# Tuning a minibinder against a bacterial MaoC-like protein

The target is a bacterial MaoC-like domain-containing protein.

Target sequence: MTKPVDFEAIQIGDFIPSFVRTTHFAEWNRYAAVNDEFIPIHMDDEAGRAAGNQSGAFGMGNLRLAYLVNMLRAWIGDGGEIRSLTVKYRAMNQKGDQLSCIGEITGKEIVNGSQLVHLKVDVVSQDGQSTTPGEATVALA

Starting minibinder: SEALQRVVNKAKEILRKRGKIPVSEPEVLWKDPNGRALVKLLVRNKKGKIVTYLIDQLSPNLFYLIEIDEDGELVVTLQQLTEDD

Backbone model:
């Protein structure tokens, strides 16, 4: 059980704790099985190459979105709520990429008694490539 | 349903704030008994083109809005409704 986020202590420009995963077929296949999302471009090298990725199969955009949800939920805790999360799927996730979720606080406000925090988010590869840029709004507990 | 109508209304509000204009009635593509629903909506984007957008309702108060923007990029919004939305 983590400490609640202290709304008053939040500063614009603060980074929240990251969520990091190195992904390959094992991670992709687990995601596919859990979500009933069996799509050949994520599972088969020939299908991946036919879809334009020369190194073969590649990771799901939806998995990177799920990683961002994990980062946000880990920060806000069980009593918090993700109000919105909007991202662009901008790059393919290659086999063995280390994906780091980033969240930078861009604003905070109280609306109808809810303590809202606004963030700029992304999932960045080990090469520094922005793969899933976007923004989020969360409500603290 | 009432829940689906609230989700569609919120999605339209988001689109209008982004300068995009819903131009069709929502078309339910499928539903399941657990409250998940997929809805198609035709939308005029900022460049005036009519494009297909999808609303994937996950639960009564939670949905994905799936857009293709004017640059052809896939934009996904996970949105929570509140009592005050």

Every structure and outcome here is computed by a prediction model, not measured in an assay.

## V to R at position 75

What does arginine do here, in the binder's fifth strand? Predicted binding is far weaker than for the parent, the best design so far. V75 rests against target K88, while the mutant has no reliable pose. A positive charge beside that lysine is probably unwelcome.

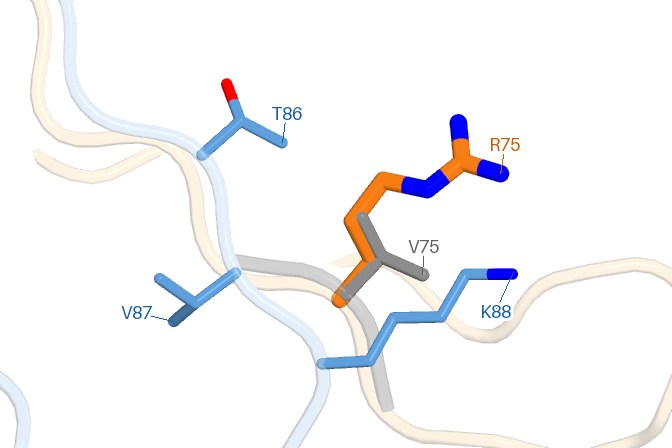
V to R at position 75 near target T86, V87 and K88, with the old side chain gray, the new one orange and target residues blue. Only one of the repeated predictions is pictured each time, with dashes for its possible hydrogen bonds; a bond that most other predictions lack is treated as absent in the text.

## E to R at position 73

And reversing a charge earlier in that strand? The mutant scores far below the parent. E73 forms salt bridges with target K88 and R90, and with arginine the model cannot place the binder confidently. Attraction has likely become repulsion.

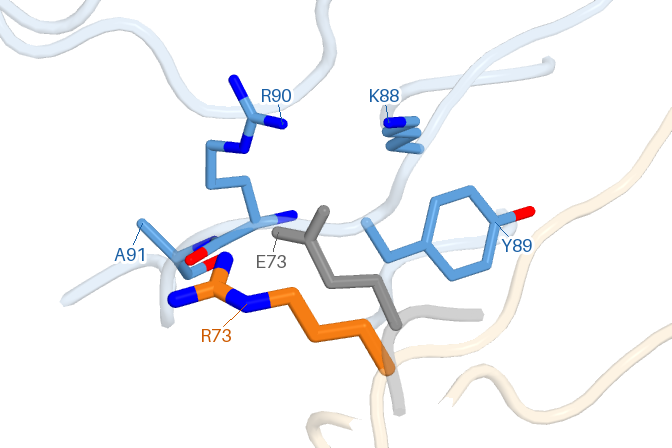
E to R at position 73, laid onto the parent's pose, near target K88, Y89 and R90.

## L to I at position 78

Does moving this strand residue's branch point matter? Predicted affinity is about the same, so leucine stays. Both residues hydrogen-bond backbone to backbone with target L85. Isoleucine adds packing on target L65 and L85, but binder Y64 loses touch with L65, perhaps an even trade.

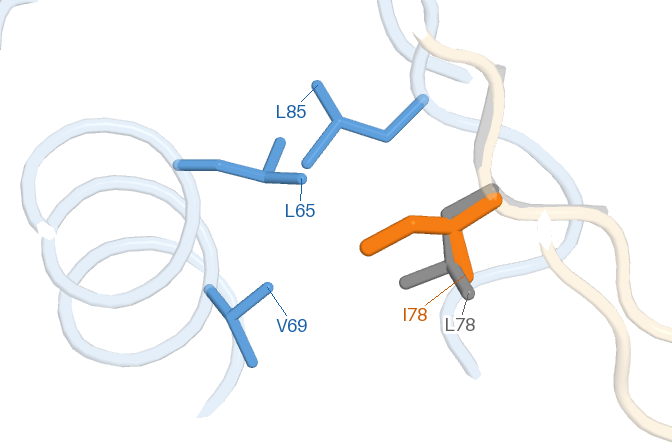
L to I at position 78, near target L65, V69 and L85.

## Q to W at position 79

How does tryptophan fare one step along? It is expected to hurt badly. Q79 hydrogen-bonds to the backbone of target R83, a contact the bulky ring may be unable to reproduce. No dependable pose emerges.

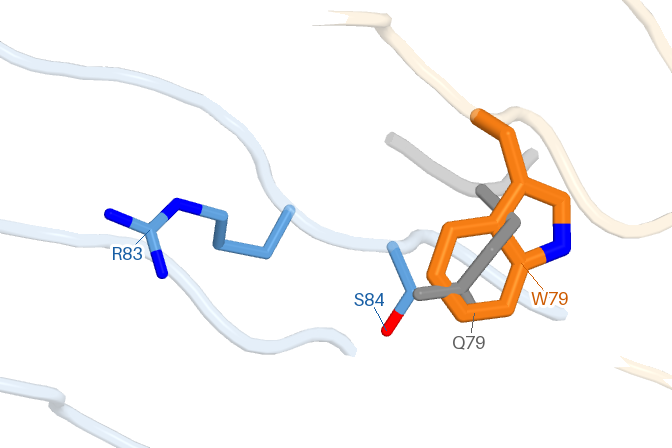
Q to W at position 79, near target R83 and S84.

## Q to H at position 79

What about histidine? Predicted affinity is lower, though less drastically, and the pose is again uncertain. Histidine can hydrogen-bond, but it may lack the reach and flexibility glutamine uses to meet target R83.

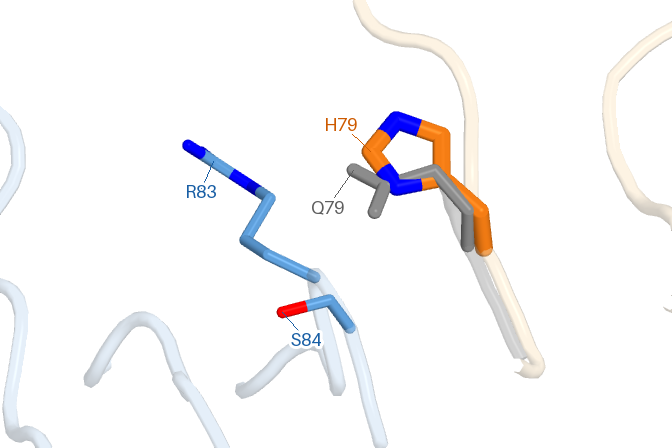
Q to H at position 79, near target R83 and S84.

## Q to R at position 80

What happens with arginine late in the fifth strand? Predicted binding is stronger, and this mutant becomes the parent. Like glutamine, R80 lies against target E81 and R83 and pairs with the R83 backbone. The unchanged contacts do not explain the gain, though a long, positive side chain plausibly suits the acidic E81.

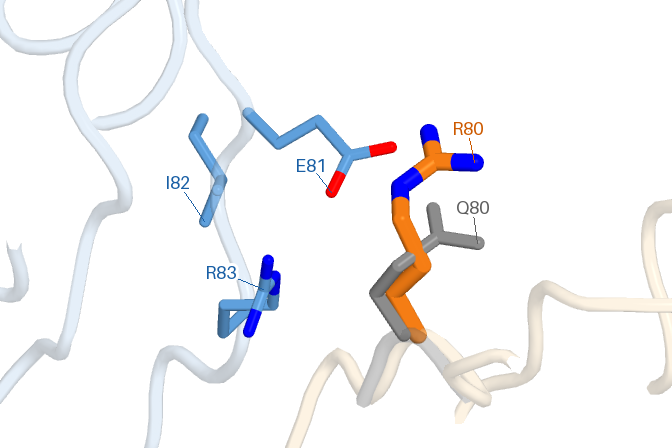
Q to R at position 80, near target E81, I82 and R83.

## R to Y at position 80

How does an aromatic ring compare? Predicted affinity decreases, so arginine stays. Tyrosine keeps the same contacts with target E81 and R83, and binder E73 gains packing on target R90. Nothing there accounts for the drop, though a rigid ring may fit less well.

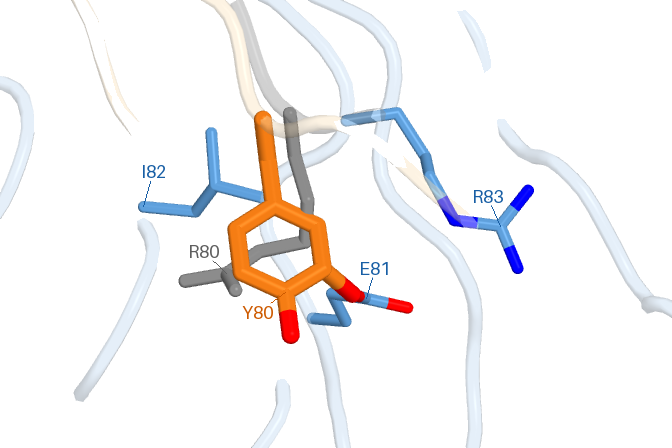
R to Y at position 80, near target E81, I82 and R83.

## Y to R at position 64

What does arginine do in the fourth strand? The substitution is expected to help and is carried forward. Y64 only packs against target L65. R64 retains that contact and adds a hydrogen bond to target Y31 and a salt bridge to target E37. These likely outweigh a new like-charge approach between binder D56 and E37.

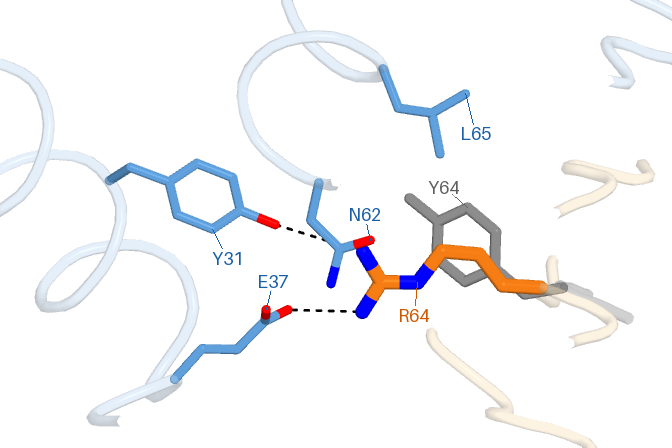
Y to R at position 64, near target Y31, E37 and L65.

## R to F at position 64

And phenylalanine in the same place? It scores below the parent. F64 still touches target L65 but gives up the bonds to Y31 and E37. Although binder D56 no longer crowds E37, the site appears to prefer a charged tip to a ring.

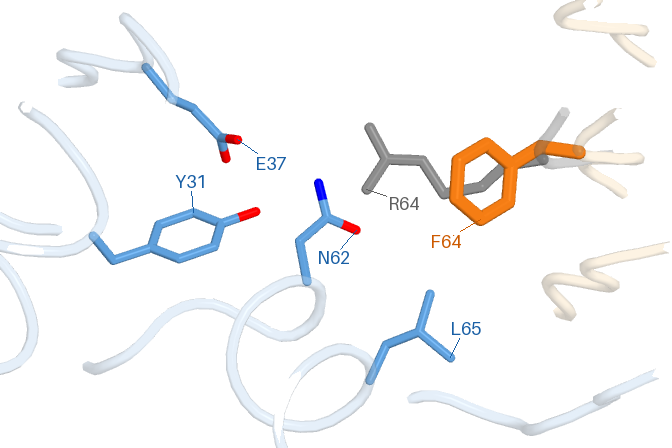
R to F at position 64, near target Y31, E37 and L65.

## V to P at position 75

What does proline do within the fifth strand? Predicted affinity falls sharply. Where valine leans on target K88, the mutant yields no trustworthy pose. Proline lacks a backbone NH and probably distorts the strand. Both replacements tried here lose valine's strand-friendly branched shape.

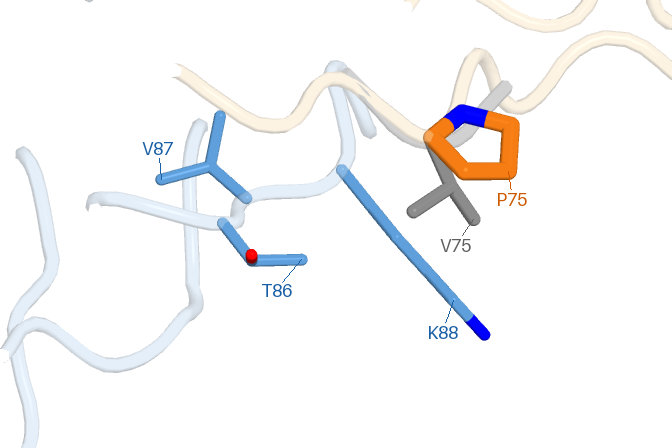
V to P at position 75, near target T86, V87 and K88.

## R to M at position 80

How does a flexible, neutral side chain compare? Predicted binding is essentially unchanged, and arginine remains. Methionine keeps the packing on target E81 and the backbone bond to R83, and also rests against R83. Length and flexibility may therefore matter more here than charge.

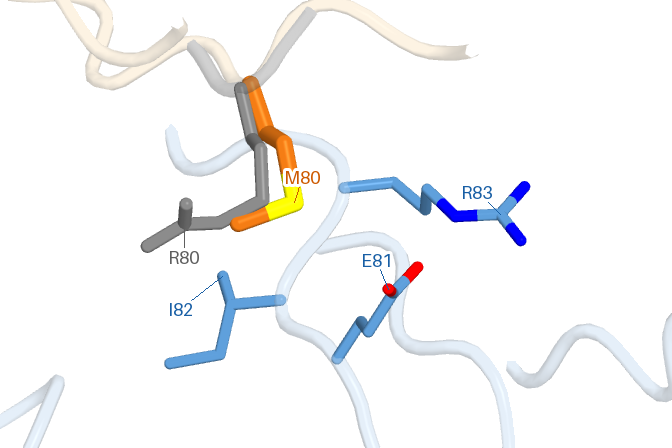
R to M at position 80, near target E81, I82 and R83.

## L to S at position 78

What if this strand residue is small and polar? The mutant scores far below the parent. Leucine pairs with the backbone of target L85, but serine leaves the binder's placement in doubt. Since isoleucine is tolerated, the position probably needs hydrophobic bulk.

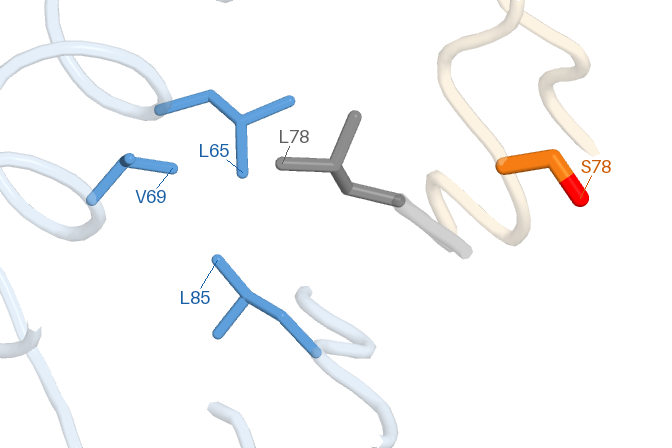
L to S at position 78, near target L65, V69 and L85.

## V to W at position 76

What does a large ring do mid-strand? Predicted affinity is much lower. Tryptophan keeps valine's backbone bond to target V87 and its packing on Y89, and also reaches target N62. Meanwhile, binder R64 loses its bonds to target Y31 and E37, and binder D56 leaves E37. The ring may be crowding its neighbors.

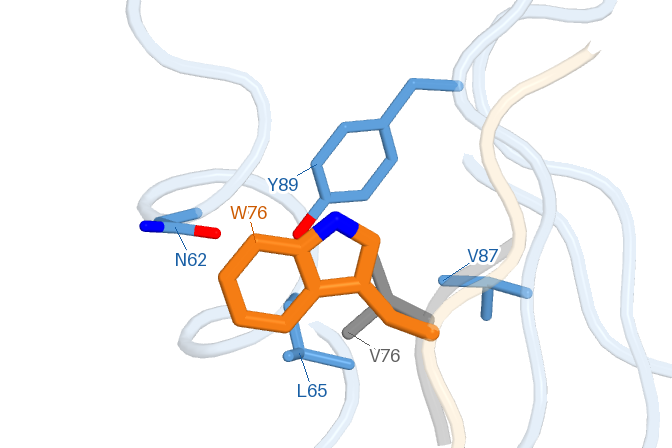
V to W at position 76, near target N62, V87 and Y89.

## R to V at position 18

How does valine fare in the binder's first helix? Predicted binding is far weaker. R18 hydrogen-bonds to target T86, whereas short, nonpolar valine makes no lasting contact. Binder R80 also loses its hold on target E81 and R83, suggesting that R18 steadies the wider interface.

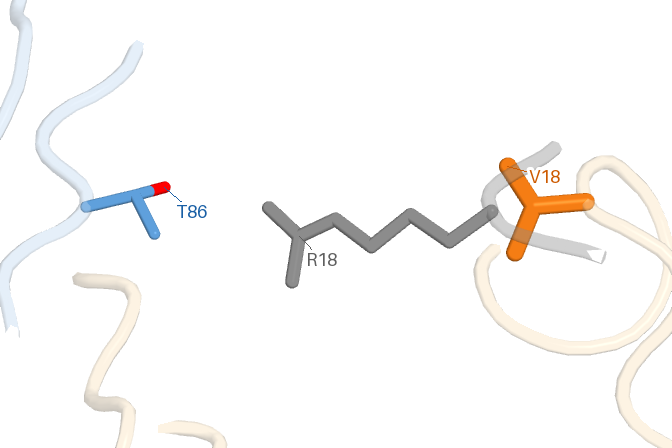
R to V at position 18, near target T86.

## T to E at position 77

What about an acid midway along the fifth strand? It is expected to hurt a great deal. Threonine packs on and hydrogen-bonds to target T86, but glutamate only packs. Although binder R64 gains contact with target N62, binder R18, Q79 and R80 lose contacts with target T86, R83 and E81, respectively. The longer, charged side chain seems to upset a polar network.

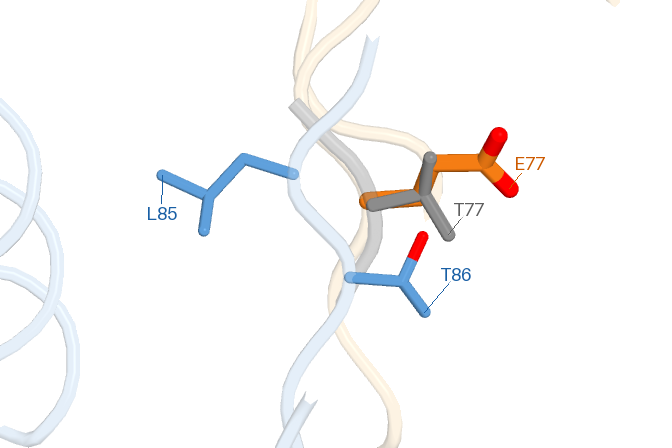
T to E at position 77, near target L85 and T86.

## T to Y at position 77

And a hydroxyl carried on a ring? Predicted affinity decreases steeply, and the model settles on no convincing pose. Tyrosine probably holds its hydroxyl too far out to copy threonine's bond to target T86. Both replacements point to a need for something compact.

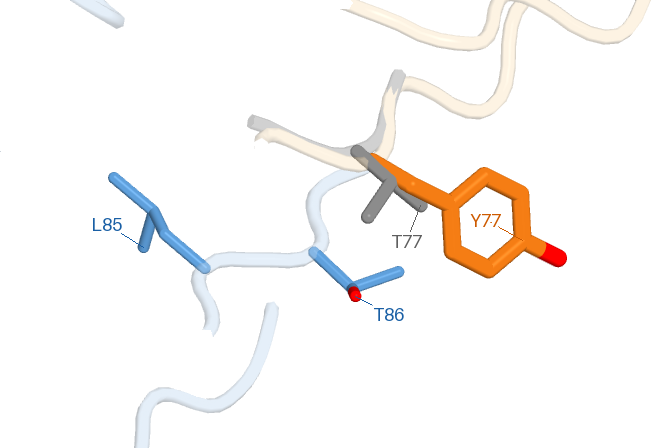
T to Y at position 77, near target L85 and T86.

## L to K at position 74

What does lysine do early in the fifth strand? Predicted affinity increases, making this the new parent. Like leucine, K74 bonds to the backbone of target Y89 and packs against it, while binder E73 gains packing on target R90. Lysine's hydrocarbon stem may suit the Y89 ring, but the contacts do not clearly explain the gain.

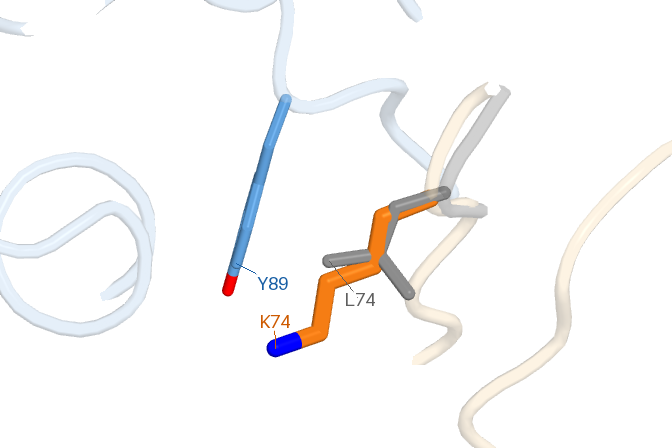
L to K at position 74, near target Y89.

## D to N at position 84

Does neutralizing this loop residue matter? The mutant scores level with the parent and is not kept. D84 hydrogen-bonds to target N112, which asparagine only grazes, and binder D56 no longer sits close to target E37. The N112 bond probably contributes little.

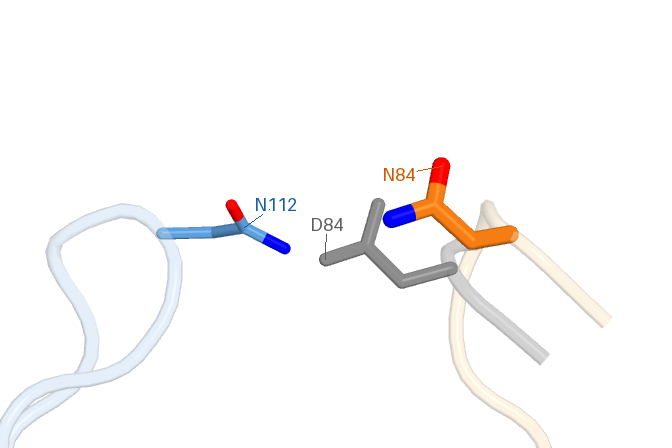
D to N at position 84, near target N112.

## L to I at position 58

What about this swap in the third strand? Predicted binding hardly changes, so leucine stays. Neither residue touches the target consistently. Yet binder R64 loses its bonds to target Y31 and E37, and binder D56 moves off E37, a reason not to credit the R64 bonds too firmly.

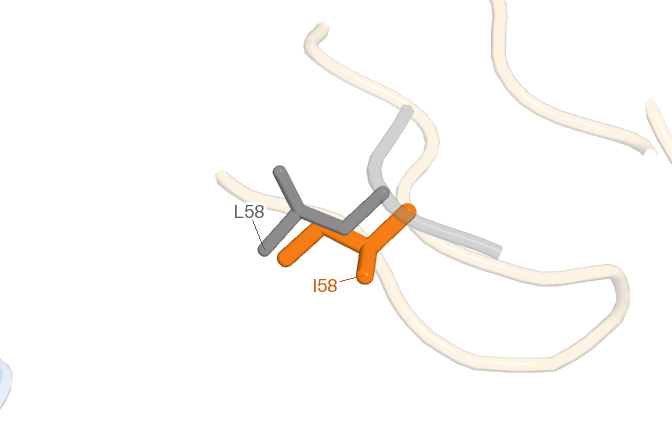
L to I at position 58, with no target residue close enough to draw.

## What the predictions favor

The best design carries Q to R at position 80, Y to R at position 64 and L to K at position 74. It scores far above the start, with a confidently modelled interface.

Final sequence: SEALQRVVNKAKEILRKRGKIPVSEPEVLWKDPNGRALVKLLVRNKKGKIVTYLIDQLSPNLFRLIEIDEDGEKVVTLQRLTEDD

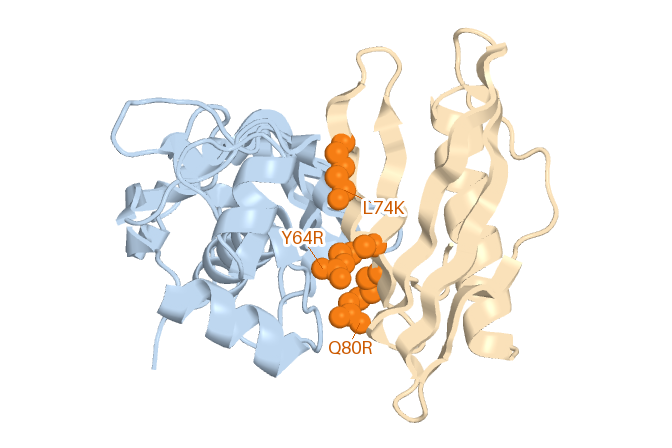
The final complex, with the target pale blue, the binder pale orange and side chains that differ from the start as orange spheres.

The predictions favor a binder strand that pairs with the target's backbone, through binder positions 74, 76, 78 and 80 and target Y89, V87, L85 and R83. Along it, they prefer lysine to leucine at 74, compact valines at 75 and 76, and leucine or isoleucine at 78. Position 80 suits a long, flexible side chain such as methionine or arginine, which in the final model forms a salt bridge with target E81.

Around that strand, the favored pattern is an acid at binder 73 facing target K88 and R90, binder T77 and R18 bonding to target T86, and binder Q79 reaching the target R83 backbone. Arginine is preferred at binder 64, near target Y31, E37 and L65.

The changes to avoid in the binder are arginine at 73 or 75, proline at 75, glutamate at 77, serine at 78, valine at 18, and rings at 64, 76, 77, 79 or 80.